# Fitting a minibinder to a surface of tryptophans and positive charges

Exposed tryptophans call for a nonpolar cover, while arginines and lysines need water or polar partners. A binder must satisfy both demands at this site on the NADH:ubiquinone oxidoreductase intermediate-associated protein 30 domain-containing protein from Halothiobacillus. Every structure and binding effect described here is computed rather than measured.

Target sequence: MKDLTASLMHTPLFRADDPQTANRWRTADDRVMGGESVAHMAWENQNGKNPGMEQGLCLRGRVSLANRGGFIQIKWPVTAGDLVNIDGYTGLYIHAMGNGEAYNLHLRTRWLWLPWQSYRQTFHAQPQPSYHYFPFDAFEPYKTATPFAPRQLKTIAVVAIGRAFSADVCVHEMGFYARLGDTSD

Starting minibinder, 89 residues: MKTGLSLEELAEILKELEDVKFEIQELAEEYGGNYELFERYVDEDIVDEFKSPDIKIYFILVKILDPLLKIYDKIKKEYEELKEEEENE

The predicted pose of the binder on its target:
Amino acid sequence: MKDLTASLMHTPLFRADDPQTANRWRTADDRVMGGESVAHMAWENQNGKNPGMEQGLCLRGRVSLANRGGFIQIKWPVTAGDLVNIDGYTGLYIHAMGNGEAYNLHLRTRWLWLPWQSYRQTFHAQPQPSYHYFPFDAFEPYKTATPFAPRQLKTIAVVAIGRAFSADVCVHEMGFYARLGDTSD
Amino acid sequence: MKTGLSLEELAEILKELEDVKFEIQELAEEYGGNYELFERYVDEDIVDEFKSPDIKIYFILVKILDPLLKIYDKIKKEYEELKEEEENE
């Protein structure tokens, strides 16, 4: 049987070892709406503990369901520069580690109208550094019938949501991926 | 029920609704931004529980978008149906 794991080409948007990209992440949580969840975004130095992931930008905090709440997140505001060559990519990837819990990747586009609409996939943040791949065509629409269009990306978010638990997920790298031979010049 | 408007008239209405949508969203971002689970507050109409005037303003701006989207969806459906009819003639 042929090996069907195509070589993947990563095009990073965020790298933990590039301080110019680290400052683009923003936190959000349910406190402004009266909730009790507190998002902490912290820089971690893993100095030799996890080969290939020496620094990470971490989302941490207790997700609480109190007062109609139940989320914390970090968000990447997408720019036009991020979307150069977007038609050549298969999806998003993250290189991450965490506490084994389930987290979501939520995408929003400029043509969504309501702030609770998104496109979603779930991943488990393994205790060891792992790559996770999110094909564009596998995102599930949430409360929208509008098809997902990668050219219209506005926000990429890593989200802990929907149950009470302690979130701990660190991202070393995030960006787009393609199968080698799929990209054009 | 159809409006009886032409493709050009329907397209103009869609553009005007899109322009208003973007203006409302730009203004709303000054007061809060996007929040997960915010539909619970809209569905339950709990504006008085907000602790900040900025979040109350944000809530009102977002709440206006819901009926505009419903209108937009209806007009867009009619536009696409009429466009198909003209392409099949």

The binder's first helix lies along the target loop from Arg110 to Trp116, which holds three tryptophans. A connecting loop and the second helix reach toward the target's Phe71, Met33 and Arg68, and the third helix returns to the tryptophans. Each variant introduces mutations into the template, the best binder so far, and is compared with it.

## Around the target's Trp113, Phe71 and Val32

The first variant, Gln25→Val/Ile46→Trp/Leu69→Val, is predicted to bind worse. In the first helix, valine cannot reproduce Gln25's hydrogen bonds to the backbone of target Leu112 and Trp113. In the third, Val69 keeps target Trp113 but loses Leu114, while loop residue Trp46 rests on target Arg68 as isoleucine did. Either loss could matter, but the mutations are not tested separately.

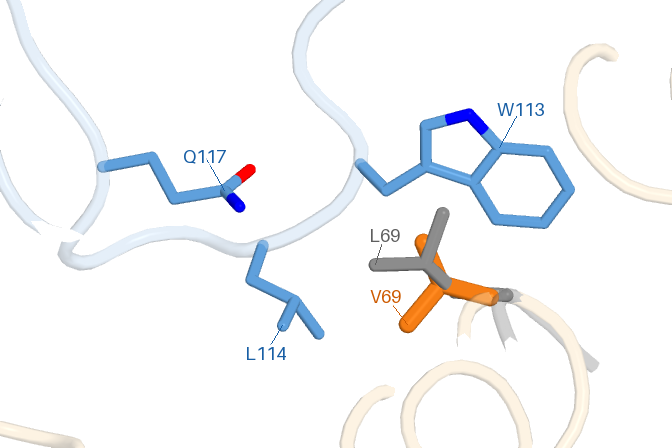
Leu69→Val beside target Trp113, Leu114 and Gln117, with the old side chain gray, the new one orange and target residues blue. Only one of the repeated predictions is pictured each time, with dashes for its possible hydrogen bonds; the text goes by what most predictions agree on, which may be fewer bonds.

Leu37→Met, in the connecting loop, is predicted to be harmless but no help, so leucine stays. Methionine still lies against target Gly69, Gly70 and Ile161, though it misses Phe71. This patch appears to tolerate some change in nonpolar shape.

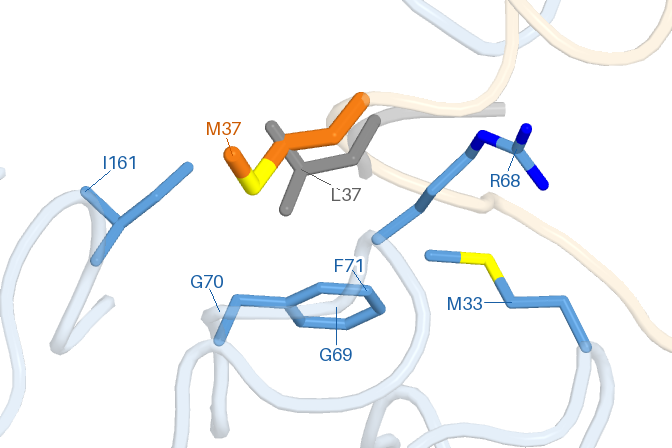
Leu37→Met with target Gly69, Gly70, Phe71 and Ile161.

Ile55→Met, in the third helix, is predicted to improve binding and enters the template. Local contacts do not explain why: isoleucine only grazes target Val32 and Met33, and methionine only grazes Val32. Elsewhere, binder Lys21 gains a hydrogen bond to the target's Leu112 backbone, and binder Asn34 and Glu39 form polar links to target Arg108 and Lys143, respectively.

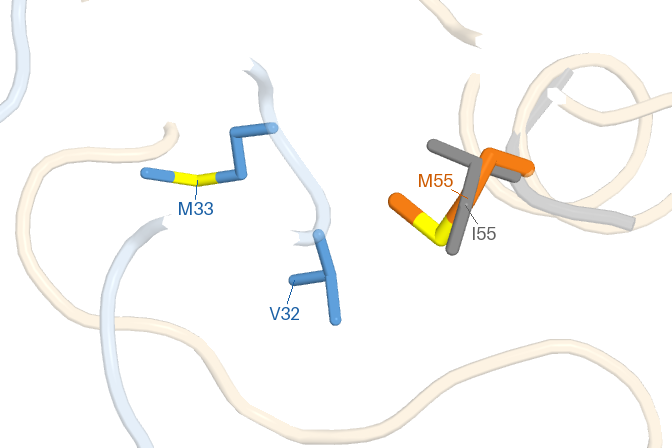
Ile55→Met near target Val32 and Met33.

## Beside the target's tryptophan loop

With Asp66→Tyr, the design is predicted to bind far worse, and the mutation is dropped. The third-helix aspartate only brushes target Leu114. The variant cannot be placed reliably on the target, so its contacts offer no explanation.

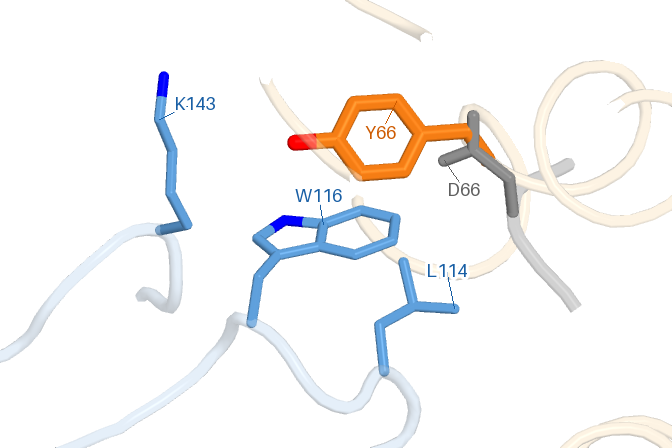
Asp66→Tyr with target Leu114, Trp116 and Lys143.

Lys21→Met/Phe50→Val is inferior by the score, leaving the template unchanged. In the first helix, Lys21 hydrogen-bonds to the backbone of target Arg110 and Leu112 and lies against Trp111 and Trp113. Methionine keeps only the Trp113 contact. In the loop after the second helix, Val50 gives up phenylalanine's contact with target Met33, so either mutation could be responsible.

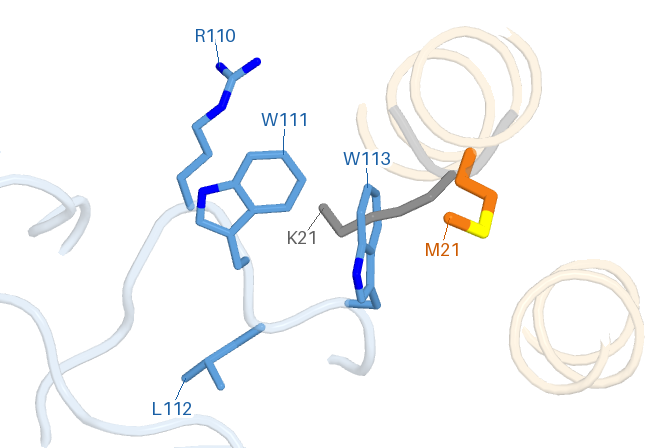
Lys21→Met beside target Arg110, Trp111, Leu112 and Trp113.

## The connecting loop and second helix

Asn34→Asp/Phe38→Met is predicted to be helpful, and both mutations are carried forward. In the loop, Asp34 stays against target Arg108, loses asparagine's hydrogen bond to it and contact with Pro115, and forms a salt bridge with target Lys154. In the helix, Met38 retains target Met33 and Trp116 and adds Pro115. An acid plausibly suits these basic neighbours, and a flexible side chain the uneven nonpolar surface, but neither can be credited alone.

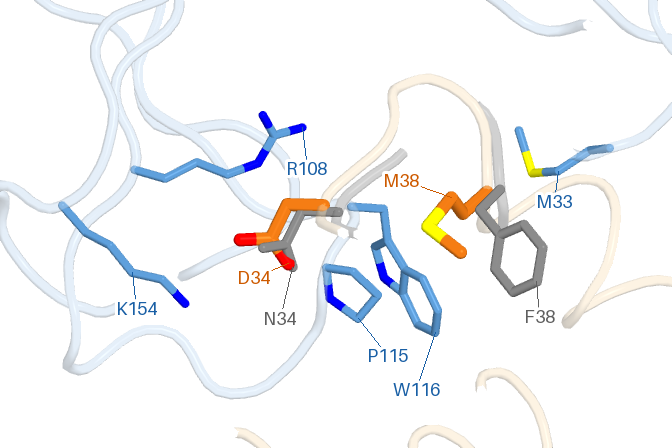
Asn34→Asp/Phe38→Met among target Met33, Arg108, Pro115, Trp116 and Lys154.

At the next loop position, Tyr35→Asn is predicted to impair binding and is set aside. Tyrosine leans on target Val32, whereas asparagine touches Met33. Binder Leu37 also loses target Ile161, and binder Glu39 loses its hydrogen bond to target Tyr142, suggesting that the mutation unsettles its neighbours in this template.

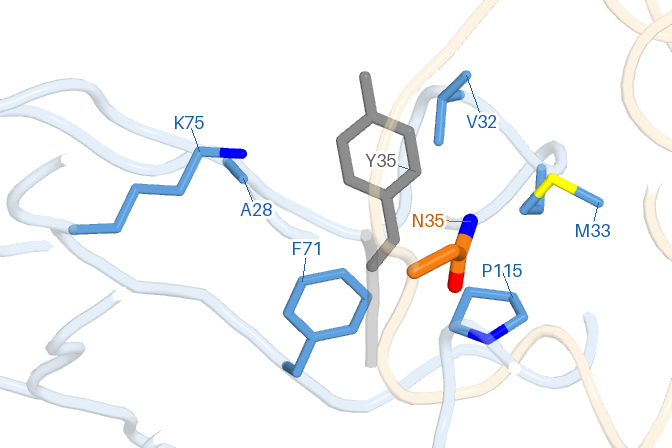
Tyr35→Asn with target Val32, Met33, Phe71 and Pro115.

## The helices facing target Trp111 and Trp113

Leu65→Tyr is predicted to be very harmful, so the third helix keeps its leucine. Both side chains touch target Trp113, but with tyrosine present, binder Gln25 loses its hydrogen bonds to the backbone of target Leu112 and Trp113. The larger ring may disturb how that loop sits against the first helix.

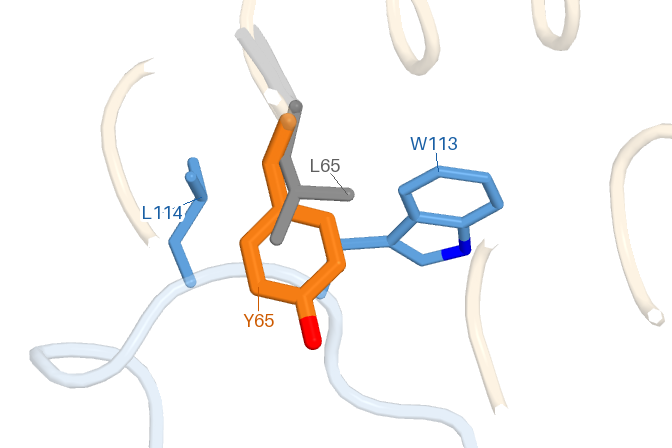
Leu65→Tyr next to target Trp113 and Leu114.

Phe22→Tyr leaves predicted binding about the same and is not adopted. Phenylalanine rests on target Arg110 and Trp111, while tyrosine only skims them, and binder Glu18 and Lys21 also lose Trp111. Close packing at this edge of the first helix may contribute relatively little.

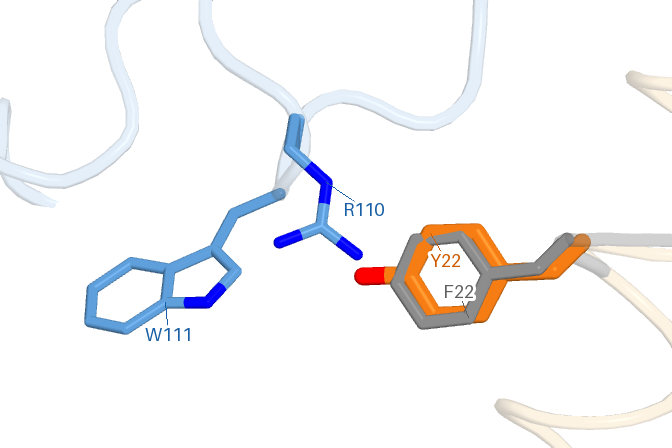
Phe22→Tyr by target Arg110 and Trp111.

## The loop over target Phe71

Tyr35→Asn/Glu36→Pro/Pro67→Lys is superior by the score and becomes the template. Position 35 shifts from target Val32 to Phe71. Pro36 keeps glutamate's contacts with target Phe71 and Ile161, but gives up Val159, a hydrogen bond to His106 and salt bridges with Arg108 and Arg120. Position 67 has no stable target contact before or after.

Proline may stiffen the loop at 36, while removing it at 67 may steady the third helix, though neither idea is tested alone. Asn35, unfavourable by itself, is now part of a favourable combination: it may fit differently beside proline, or its partners may outweigh its cost.

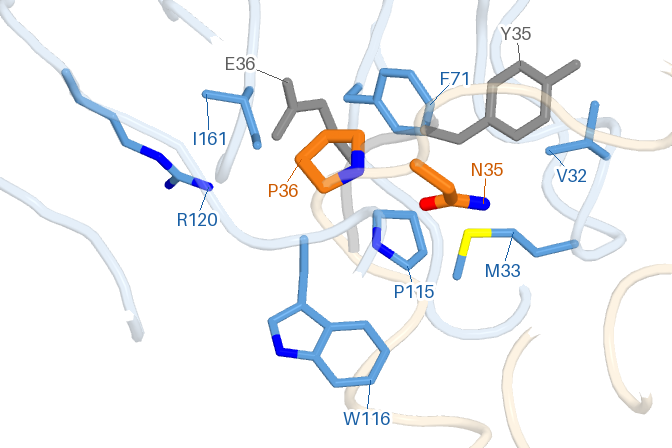
Tyr35→Asn/Glu36→Pro with target Val32, Phe71, Arg120 and Ile161.

## Along the target loop from Arg110 to Trp116

On its own, Lys21→Met is predicted to bind worse, and lysine is retained. Methionine still touches target Trp113 but cannot donate hydrogen bonds to the backbone of Arg110 and Leu112. Binder Phe22 and Leu65 gain contact with target Trp113 as binder Tyr72 loses it. Lysine probably suits this position because it offers both a hydrocarbon stem for the ring and a charged tip for backbone carbonyls.

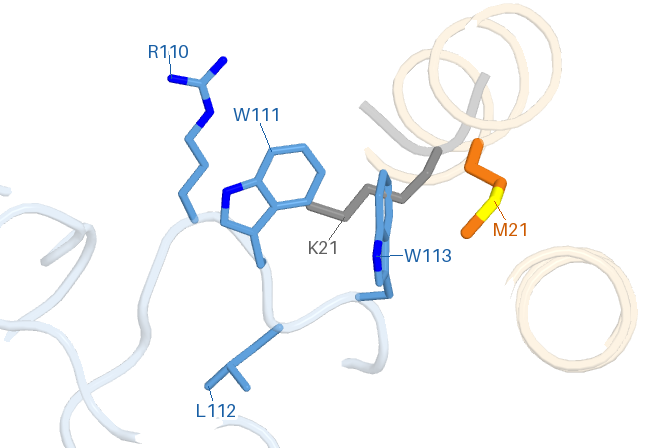
Lys21→Met with the target stretch from Arg110 to Trp113.

Leu17→Gln/Asn35→Ser/Tyr58→Phe is predicted to be harmful and is discarded. First-helix position 17 hardly reaches target Trp113 in either form. Ser35 exchanges contact with target Phe71 for a backbone-to-backbone hydrogen bond with Pro115, and third-helix Phe58 settles against that same proline, which tyrosine only brushed. These mixed changes point to no clear cause.

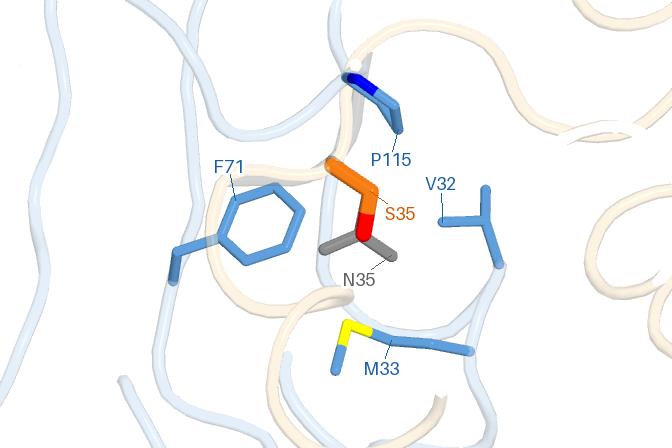
Asn35→Ser near target Val32, Met33, Phe71 and Pro115.

The pair Phe22→Met/Val62→Phe is far inferior by the score, and the template stands. Met22 loses the ring's contacts with target Arg110 and Trp111. In the third helix, valine touches both target Pro115 and Trp116, but phenylalanine touches only Pro115. Several first-helix contacts also vanish, including binder Glu29's salt bridge with target Lys154. Extra bulk at 62 may displace the binder, although the mutation at 22 could share the blame.

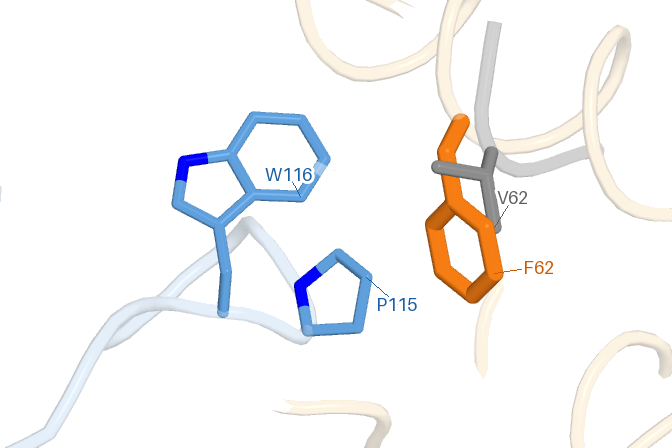
Val62→Phe beside target Pro115 and Trp116.

Glu26→Asp, in the first helix, is predicted to be neutral and is not kept. Neither acid makes lasting contact with the target. New contacts elsewhere, from binder Tyr58 to target Met33 and binder Asp66 to target Leu114, bring no evident benefit.

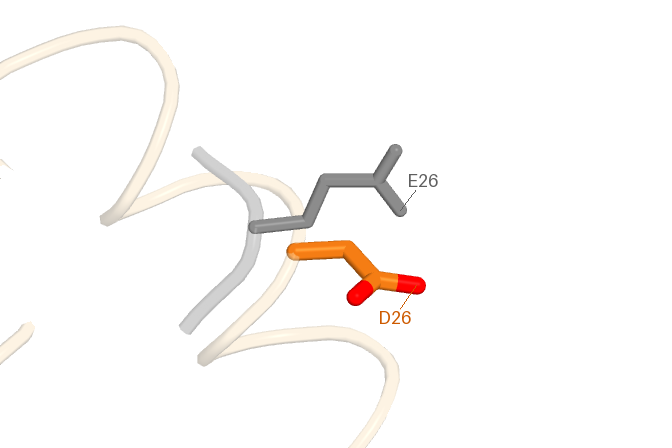
Glu26→Asp, with no target residue close enough to be drawn.

## From target Arg108 across to Met33

Asp34→Glu/Leu69→Asn is predicted to impair binding severely, so neither mutation is retained. In this template Asp34 forms a salt bridge with target Arg108, which glutamate preserves while also reaching Thr155. Asn69 keeps target Trp113 but loses Leu114, as valine did earlier. A polar amide may be a poor cover for that nonpolar patch, but the longer acid cannot be cleared of a role.

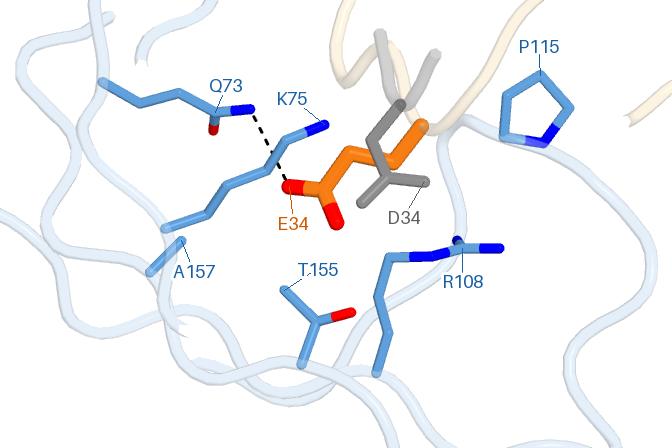
Asp34→Glu among target Gln73, Lys75, Arg108 and Thr155.

A variant carrying Lys21→Val/Phe22→Gln/Val42→Tyr is predicted to bind worse and goes no further. Val21 touches target Trp113 without lysine's backbone hydrogen bonds, and Gln22 loses target Arg110 and Trp111. In the second helix, Tyr42 meets target Trp116 as valine did. The result is consistent with a need for a donor at 21, without isolating it.

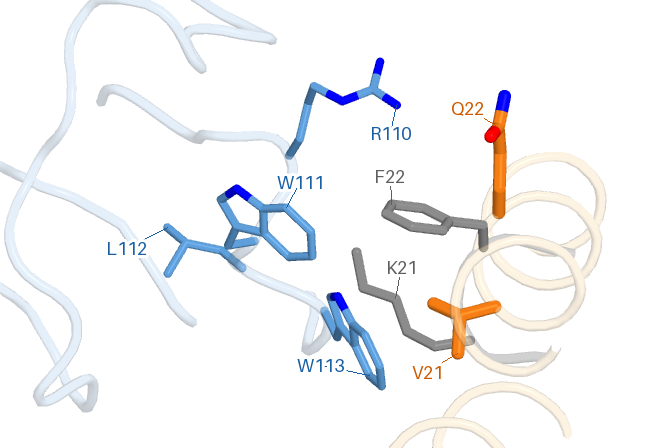
Lys21→Val/Phe22→Gln with target Arg110, Trp111, Leu112 and Trp113.

Phe50→Leu is predicted to bind better and joins the template. By this stage the phenylalanine has no persistent target contact, whereas leucine lies against target Met33. Binder Tyr58 also reaches that methionine, and binder Asp34 gains a salt bridge with target Lys75. Leucine may fit more easily than the rigid ring while offering reach that the earlier valine lacked.

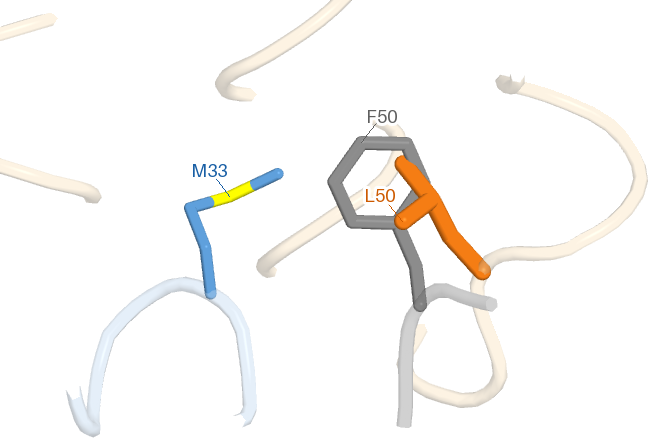
Phe50→Leu next to target Met33.

## The interface as a whole

This last template is the best design overall, far superior to the start by the score and with a confidently predicted interface. It carries Asn34→Asp/Tyr35→Asn/Glu36→Pro/Phe38→Met/Phe50→Leu/Ile55→Met/Pro67→Lys.

Final sequence: MKTGLSLEELAEILKELEDVKFEIQELAEEYGGDNPLMERYVDEDIVDELKSPDMKIYFILVKILDKLLKIYDKIKKEYEELKEEEENE

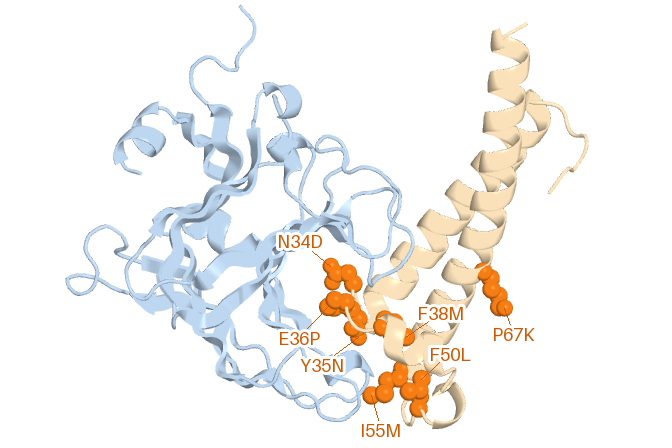
The final complex, with the target pale blue, the binder pale orange and side chains that differ from the start as orange spheres.

The predictions favour a binder that both covers the target's tryptophan loop and hydrogen-bonds to its backbone. Binder Lys21 and Gln25 supply those bonds, with the clearest evidence for lysine. Aliphatic residues at binder positions 42, 62 and 69 provide cover, and position 22 accepts phenylalanine or tyrosine.

Around target Met33, the favoured design uses the adaptable nonpolar side chains of binder Met38, Leu50 and Met55, while its Pro36 and Leu37 cover target Phe71 and Ile161. Its Asp34 pairs with target Lys75 and Arg108. Binder acids at 29, 39, 44 and 49 meet other positive charges, and binder Arg40 and Tyr41 bond to the target backbone, although these positions are never varied.

The predictions argue against tyrosine at binder positions 65 and 66 and against a purely nonpolar residue at 21. Less certainly, because the evidence comes from combined mutations, they discourage removing the amide at 25, adding bulk at 62, or placing a smaller or polar side chain at 69.